# Side-chain replacements in a nanobody against an Auritidibacter iron chaperone

This site on an iron chaperone from Auritidibacter poses a mixed chemical problem. Its strands present small and hydrophobic side chains, while the surrounding loops carry tryptophans, lysines and polar groups. A binder has to cover the nonpolar surface while making up for the hydrogen bonds that polar groups lose when water is displaced.

Target sequence: MSAAIVTFQDYLELIADTEHQEKFVALVRSTEAMHAGLTVEIKWNTPMLTLGGTFIIAFSVAKTHIAVGPELVILEQFRARVSEAGYQSTKSQFTIPWDAEVNWSLLREMVEQTIMLKKGSKTFWYAG

Starting nanobody (VHH): EVQLVESGGGLVEAGGSLRLSCVASGLTSDDYFMAWFRQVPGQEREFVSHINWGRGTTYYADSVKGRFTISRDNAKNAMYLQMNELKPDDTAVYYCAASTNFFPGFPLERYYDFWGQGTQVTVSS

Predicted starting complex, target first:
């Protein structure tokens, strides 16, 4: 059966394409650097950034793209901006094709808005 | 359009086994998660297990780990849940769910876009 995915390095080993792995690392680590106190964790086999024990944003890889999953309320707030950046989205995520440029200003604004929204939160998921 | 159909539920004595099936249609790529949830009346749906369809990696809730096994058959577009050492606390309606465009096997029902009708599992003492 599949090995446990416990660390970020465990997850990276699932990415066979070296250029994809490097892009994914750059995405996650650069996003982590956007705010002091963000930490990379693996939960439910998925890399994510947390702040003070709260969920901020998650990342996963697919064959053709990176999937980015903010809080649902944050994605809905930024949906027009995600579309304007050229990314496709679903209810729960948006996708960055491997050959597409990362829109760093969009990502920063989403992260900052999420941190503001969850300031002082005592729960992992946004409660309302 | 994605459609999910569960089957295989029934009545079983404690300690017994059941195998649930979920047949999927309308999935256009391997980039998705499928999951099992279960629900007791008056409670929210509880996460049971997920499988990454493309990679085959699996995750289990602590309450079922070691007793339940999720698997897939790509040729039949089917997902299975083998449930062994069943307990009365496993009694619930079991739902098949899918999260399209591969994000992520989170244990919250609001992250899944498509759902089956459910199949009843009843474990008698």
């Amino acid at each position: 059966m599949s090995a446990a995915i416990v660390t970020f390095q465990d997850y990276l080993e699932l990415i066979a394409d070296t250029e994809h792995q490097e892009k994914f690392v750059a995405l996650v680590r650069s996003t982590e650097a956007m705010h002091a106190g963000l930490t990379v964790e693996i939960k439910w086999n998925t890399p994510m950034l947390t702040l003070g024990g709260t969920f901020i944003i998650a990342f996963s890889v697919a064959k053709t793209h990176i999937a980015v999953g903010p809080e649902l309320v944050i994605l809905e707030q930024f949906r027009a901006r995600v579309s304007e950046a050229g990314y496709q989205s679903t209810k729960s995520q948006f996708t960055i094709p491997w050959d597409a440029e990362v829109n760093w200003s969009l990502l920063r604004e989403m992260v900052e808005q999420t941190i503001m929204l969850k300031k002082g939160s005592k729960t992992f998921w946004y409660a309302g | 359009e994605v459609q999910l159909v569960e089957s295989g539920g029934g009545l079983v004595e404690a300690g017994g086994s059941l195998r649930l099936s979920c047949v999927a249609s309308g999935l256009t790529s391997d980039d998705y998660f499928m999951a099992w949830f279960r629900q007791v009346p008056g409670q929210e749906r509880e996460f049971v297990s997920h499988i990454n369809w493309g990679r085959g990696t699996t995750y289990y809730a602590d309450s079922v780990k070691g007793r339940f096994t999720i698997s897939r058959d790509n040729a039949k577009n089917a997902m299975y849940l083998q449930m062994n050492e069943l307990k009365p606390d496993d009694t619930a309606v079991y739902y098949c769910a899918a999260s399209t465009n591969f994000f992520p096997g989170f244990p919250l029902e609001r992250y899944y876009d498509f759902w089956g009708q459910g199949t009843q599992v009843t474990v008698s003492s």

Numbering runs sequentially along each chain and follows no antibody scheme. All structures and binding outcomes here were predicted by computer, and none was measured.

Initially, CDR3 supplied most of the interface, with binder F103 and F106 lying against the target strands. CDR2 met target L14, W44 and N45, while CDR1 touched target A62.

## Trial 1: F103M+G105E

With F103M+G105E in CDR3, predicted binding was weaker than for the starting design. Binder F103 had covered target A58 to S60, A67 to G69 and Q93, whereas methionine kept only A67 and Q93, adding a backbone hydrogen bond to the latter. Binder E105 merely grazed target W44 to T46. Reduced coverage or an unpaired charge may have been responsible, and neither replacement was kept.

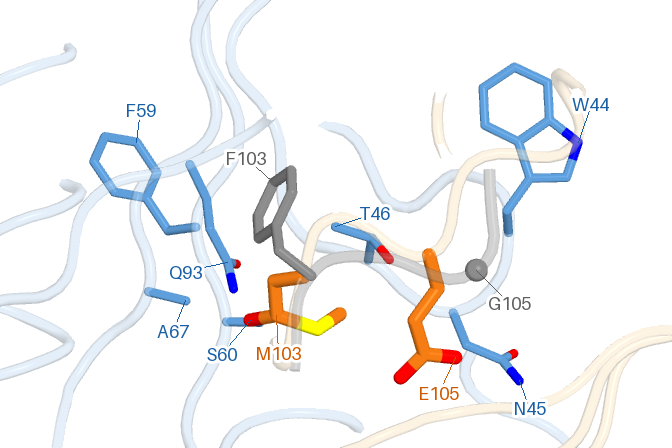
F103M+G105E near target W44, T46, A67 and Q93, with old side chains gray, new ones orange and target residues blue. Dashes in these pictures mark polar contacts in a single prediction; the text counts only contacts that most of the models share.

## Trial 2: F103M+F106L+Y111R

Predicted affinity fell sharply with F103M+F106L+Y111R. This time methionine preserved the strand contacts of binder F103. Leucine at 106, however, retained only target W125, giving up W44, T46, M48 and F55, and arginine at 111 lost the tyrosine's contacts with target L72, S92 and W125. Removing these broad rings probably left nonpolar surface uncovered.

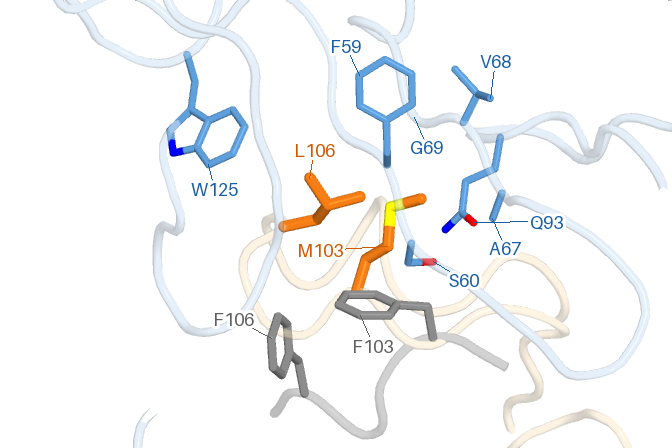
F103M+F106L near target F59, A67 and W125, with the old binder laid onto the new pose.

## Trial 3: D31N+R110F

D31N+R110F brought a predicted loss. In CDR1, asparagine only brushed target A62, where aspartate had rested. In CDR3, phenylalanine kept arginine's contact with target L72 and its backbone hydrogen bond to K91, and also leaned against that lysine. The extra hydrophobic contact apparently did not offset the losses, which included the backbone bond from binder N101 to target Q93.

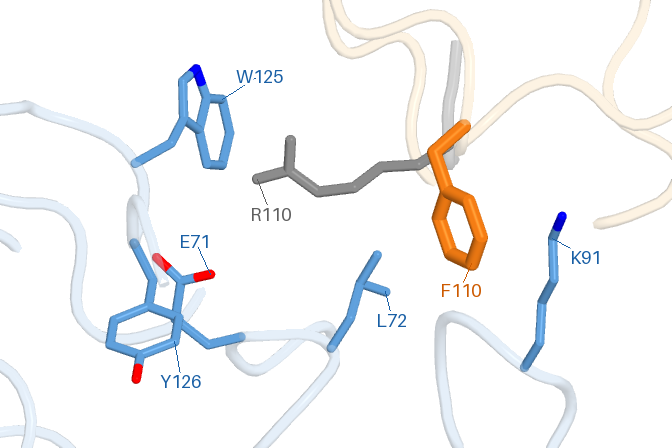
R110F beside target L72, K91 and W125.

## Trial 4: D31N+P107E+R110E

Predicted binding was far weaker with D31N+P107E+R110E. The original residues had touched target A62, W44 and L72, respectively. The variant could not be placed reliably on the target, so contacts could not explain the result.

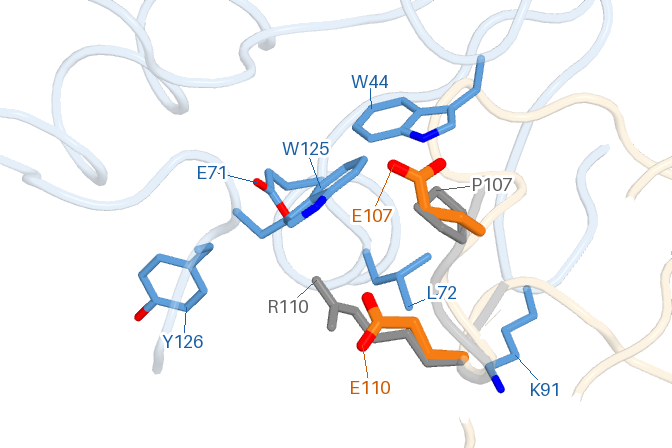
P107E+R110E near target W44, L72 and K91, with the variant laid onto the earlier design's pose.

## Trial 5: D31N+F106G

D31N+F106G produced a large predicted loss, leaving the starting nanobody as the best design so far. The ring of binder F106 had spanned target W44, T46, M48, F55 and W125, while glycine scarcely reached W44. An emptied hydrophobic patch and a looser loop were plausible causes, although binder N31 also had little contact with target A62.

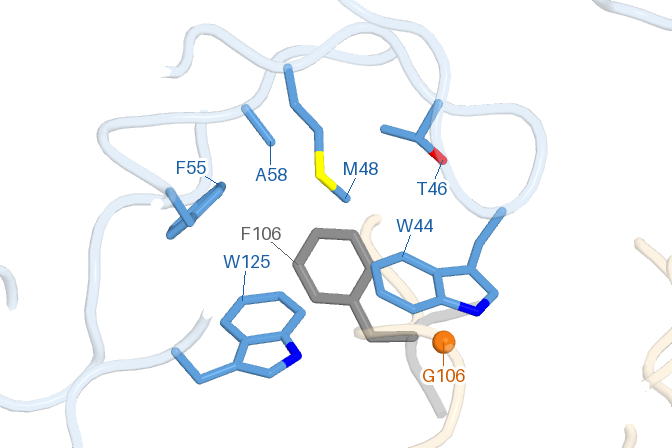
F106G among target W44, M48, F55 and W125.

## Trial 6: G54R+F102L

Predicted affinity rose with G54R+F102L, and both replacements were carried forward. In CDR2, where glycine had made no steady contact, arginine lay against target K63, perhaps using its aliphatic stem despite the closeness of like charges. Leucine at 102 kept the backbone hydrogen bond to target S60 and the contact with A62, but covered less of that strand. Binder H50 also gained a hydrogen bond to target N45. The contributions of the two replacements could not be separated.

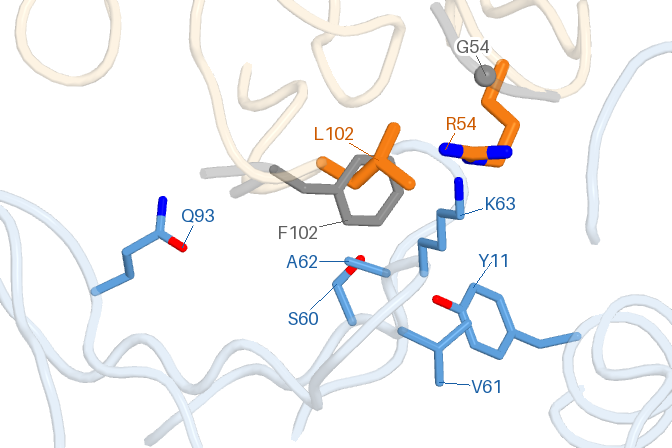
G54R+F102L near target S60, V61, A62 and K63.

## Trial 7: T100S+N101R

Against the new best design so far, T100S+N101R was expected to hurt binding greatly. Serine preserved threonine's backbone hydrogen bond to target Q93. Arginine at 101 stayed against target H65, adding a backbone bond, but exchanged Q93 for T95. Its length may have shifted the binder, since contacts from binder R54 to target K63 and from binder F103 to target S60 disappeared.

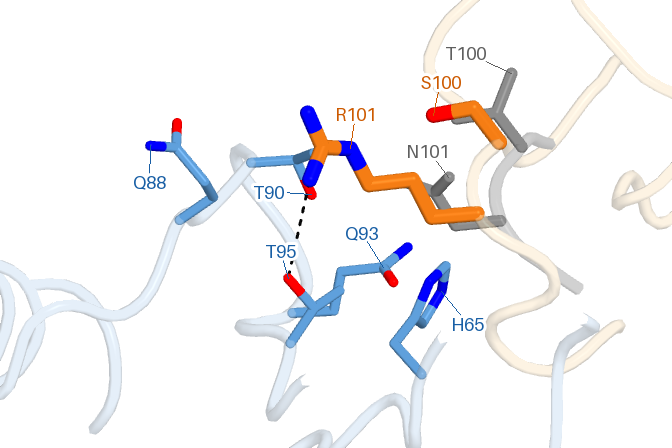
T100S+N101R near target H65, Q93 and T95.

## Trial 8: R54Y+F103L

R54Y+F103L left predicted binding essentially unchanged and was not adopted. Tyrosine kept the contact with target K63, added A62 and removed the like-charge pairing. Leucine at 103 withdrew from the strand surface that phenylalanine had covered and touched only target S92 and Q93, while binder P104 settled against target T46 and A58. These gains and losses may have cancelled.

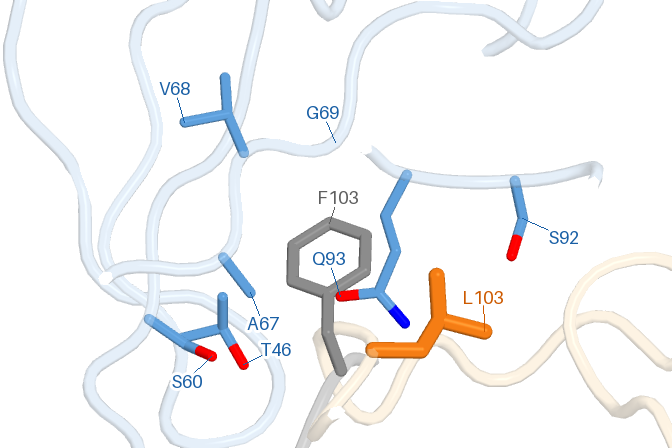
F103L near target S60, A67, S92 and Q93.

## Trial 9: F103Y+P107E

Predicted affinity decreased steeply with F103Y+P107E. Tyrosine retained only target A58 and G69 from phenylalanine's footprint, suggesting that its hydroxyl was poorly accommodated. Glutamate at 107 still touched target W44, but put a charge where proline had offered a rigid, nonpolar ring. Binder H50 also lost target W44 and N45. Either replacement could have driven the result.

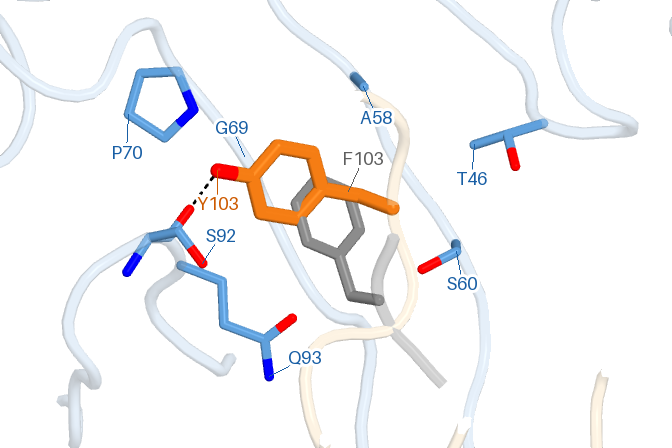
F103Y near target A58, S60, G69 and Q93.

## Trial 10: F33I+N101S+G105S

F33I+N101S+G105S made predicted binding much weaker. Serine at 101 traded contact with target H65 for a hydrogen bond to S92. Serine at 105 bonded to target T46 and the backbone of W44, which glycine had only skimmed, but binder H50 lost target W44 and N45. Neither residue at CDR1 position 33 steadily touched the target, so any effect there was probably indirect, perhaps through support of the binder's loops.

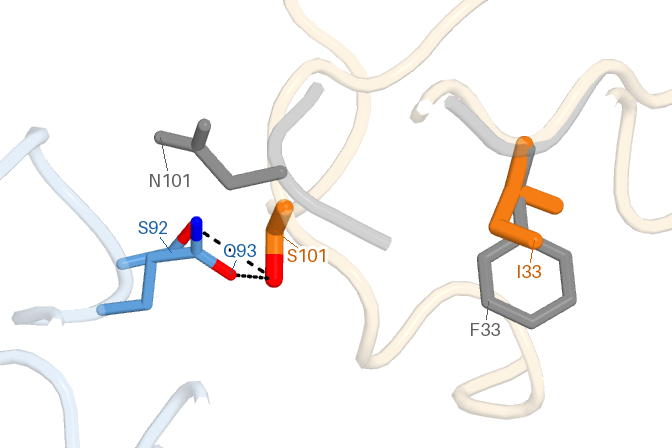
F33I+N101S with target S92 and Q93, and the old binder laid onto the new pose.

## Trial 11: N52D+R110E

N52D+R110E gave a predicted gain and joined the best design so far. CDR2 position 52 had no lasting target contact before or after. Glutamate at 110 kept the contact with target L72 and the backbone bond to K91, but lost arginine's hydrogen bond to the backbone of target Y126. The contacts did not explain the gain, although added negative charge might have suited the site's lysines at longer range.

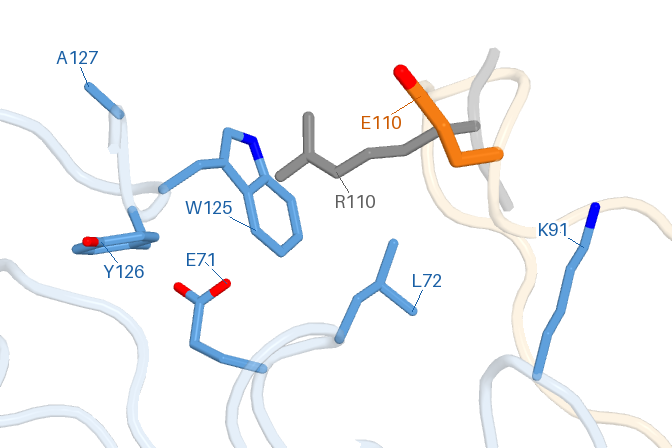
R110E near target L72, K91 and Y126.

## Trial 12: E110Q+Y112L

With E110Q+Y112L, predicted affinity fell. Glutamine reproduced glutamate's contacts with target L72 and K91, and leucine at 112 just reached K91, where tyrosine had made no steady contact. Hydrogen bonds and a salt bridge appeared elsewhere, but binder F106 lost target F55 and binder T100 lost its bond to target Q93, suggesting a less favorable seating of CDR3.

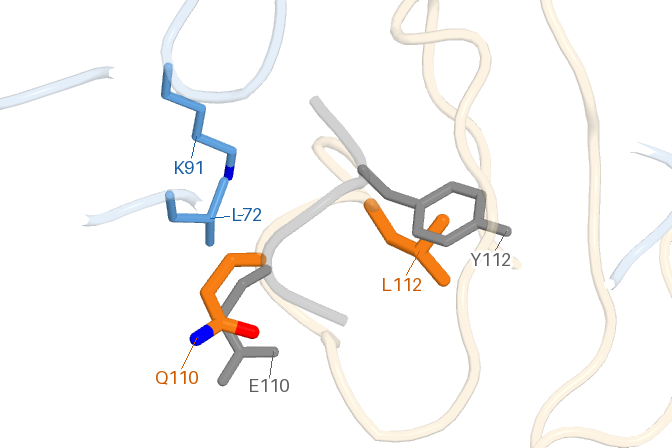
E110Q+Y112L beside target L72 and K91.

## Trial 13: P104G+G105S+E110R

Predicted binding was stronger with P104G+G105S+E110R, and all three were retained. Serine at 105 turned a glancing approach to target T46 into a hydrogen bond. Glycine at 104 gave up only a marginal contact with target S92 and may have freed the loop to position that serine. The restored arginine at 110 kept glutamate's contacts with target L72 and K91. No single replacement could be credited, and the same serine had accompanied a large predicted loss in trial 10.

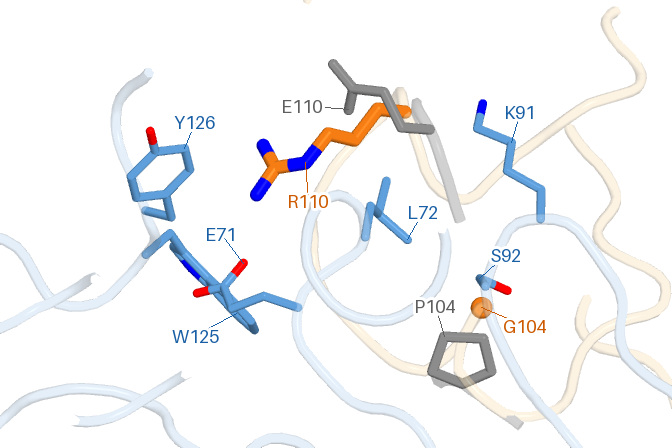
P104G+E110R near target L72, K91 and S92.

## Trial 14: L102F+L108I

L102F+L108I was expected to hurt binding. Phenylalanine at 102 kept target A62, A67 and the backbone bond to Q93, but lost leucine's contacts with S60 and V61. Isoleucine at 108 touched target W125 as leucine had. Together with trial 6, this suggested that leucine fitted position 102 better, although neither trial isolated it.

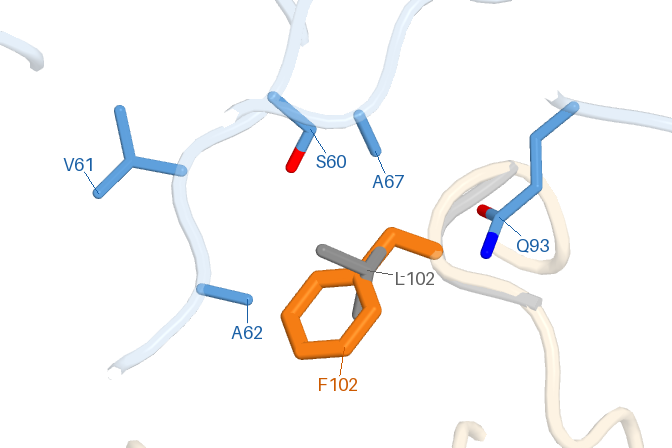
L102F near target S60, V61, A62 and A67.

## Trial 15: F103Q+S105I+Y111W

A large predicted loss followed F103Q+S105I+Y111W. Polar glutamine held none of the strand contacts of binder F103. Isoleucine at 105 touched target T46 but lacked the hydroxyl for serine's hydrogen bond, and tryptophan at 111 kept target S92 while losing L72. Each replacement removed an interaction, so all may have contributed.

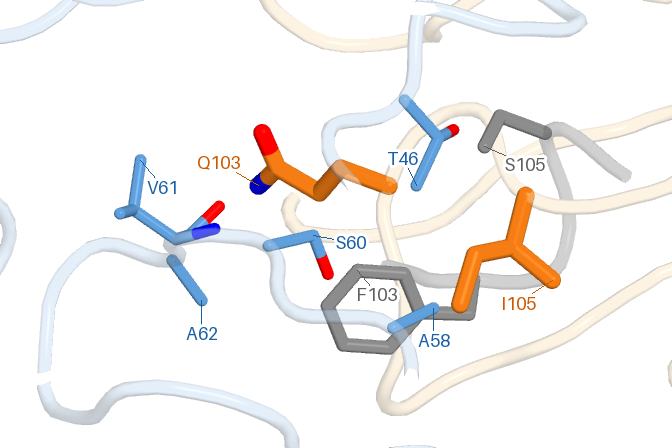
F103Q+S105I near target T46, A58 and S60, with the old binder laid onto the new pose.

## Trial 16: D31V+N101T+F103W

D31V+N101T+F103W decreased predicted affinity greatly. Valine at 31 lost target A62, and threonine at 101 traded target T90 and Q93 for a hydrogen bond to S92. Tryptophan kept phenylalanine's whole footprint and bonded to the backbone of target S92, yet neighboring binder L102 lost target A62, A67 and Q93. The larger ring may have displaced its neighbor, though its effect was not isolated.

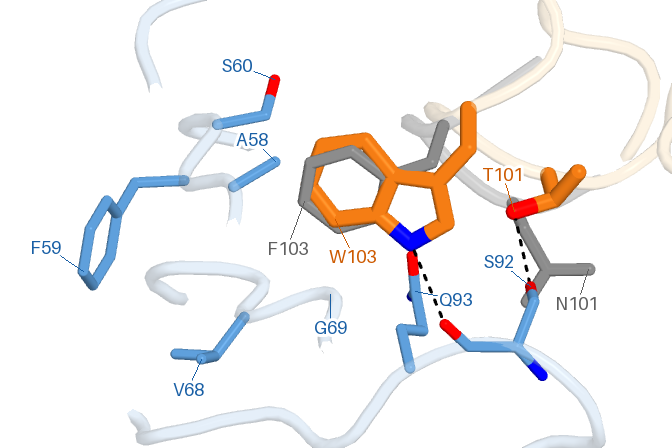
N101T+F103W near target A58, S60, S92 and Q93.

## The final design: N52D+G54R+F102L+P104G+G105S

The best design overall came from trial 13. Its predicted binding was far stronger than that of the starting nanobody, and its interface was modelled with confidence.

Final sequence: EVQLVESGGGLVEAGGSLRLSCVASGLTSDDYFMAWFRQVPGQEREFVSHIDWRRGTTYYADSVKGRFTISRDNAKNAMYLQMNELKPDDTAVYYCAASTNLFGSFPLERYYDFWGQGTQVTVSS

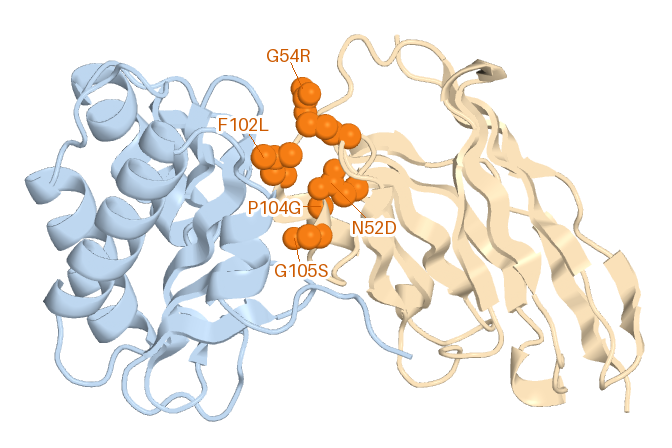
The final complex, with the target pale blue, the binder pale orange and side chains that differ from the start as orange spheres.

## What this target wants from a binder

Because replacements were always combined, preferences at single positions remain inferences. The predictions favored a hydrophobic CDR3 core, with binder F103 across target A58 to S60 and A67 to G69, binder F106 against target M48, F55 and W125, and leucine at 102 along target S60 to A62. Around this core, binder P107, L108 and Y111 covered target W44, W125 and L72, respectively.

At the edges, the predictions favored compact polar side chains, with binder N101 bonding to target T90 and binder S105, beside a flexible glycine, to target T46. Binder D113 paired with target K91, and binder D31 rested against target A62. In CDR2, R54, R55 and Y59 met target K63, L14 and W44, respectively. Arginine and glutamate at binder position 110 each appeared in a predicted gain, consistent with a bond to target K91 made through the backbone.

The predictions disfavored designs that shrank binder F106, put glutamate at 107, replaced D31, N101 or Y111, or made position 103 more polar or larger. Methionine at 103 also accompanied predicted losses, and leucine was tolerated in its one pairing, with R54Y. New hydrogen bonds were generally not expected to help when they came at the expense of existing hydrophobic packing.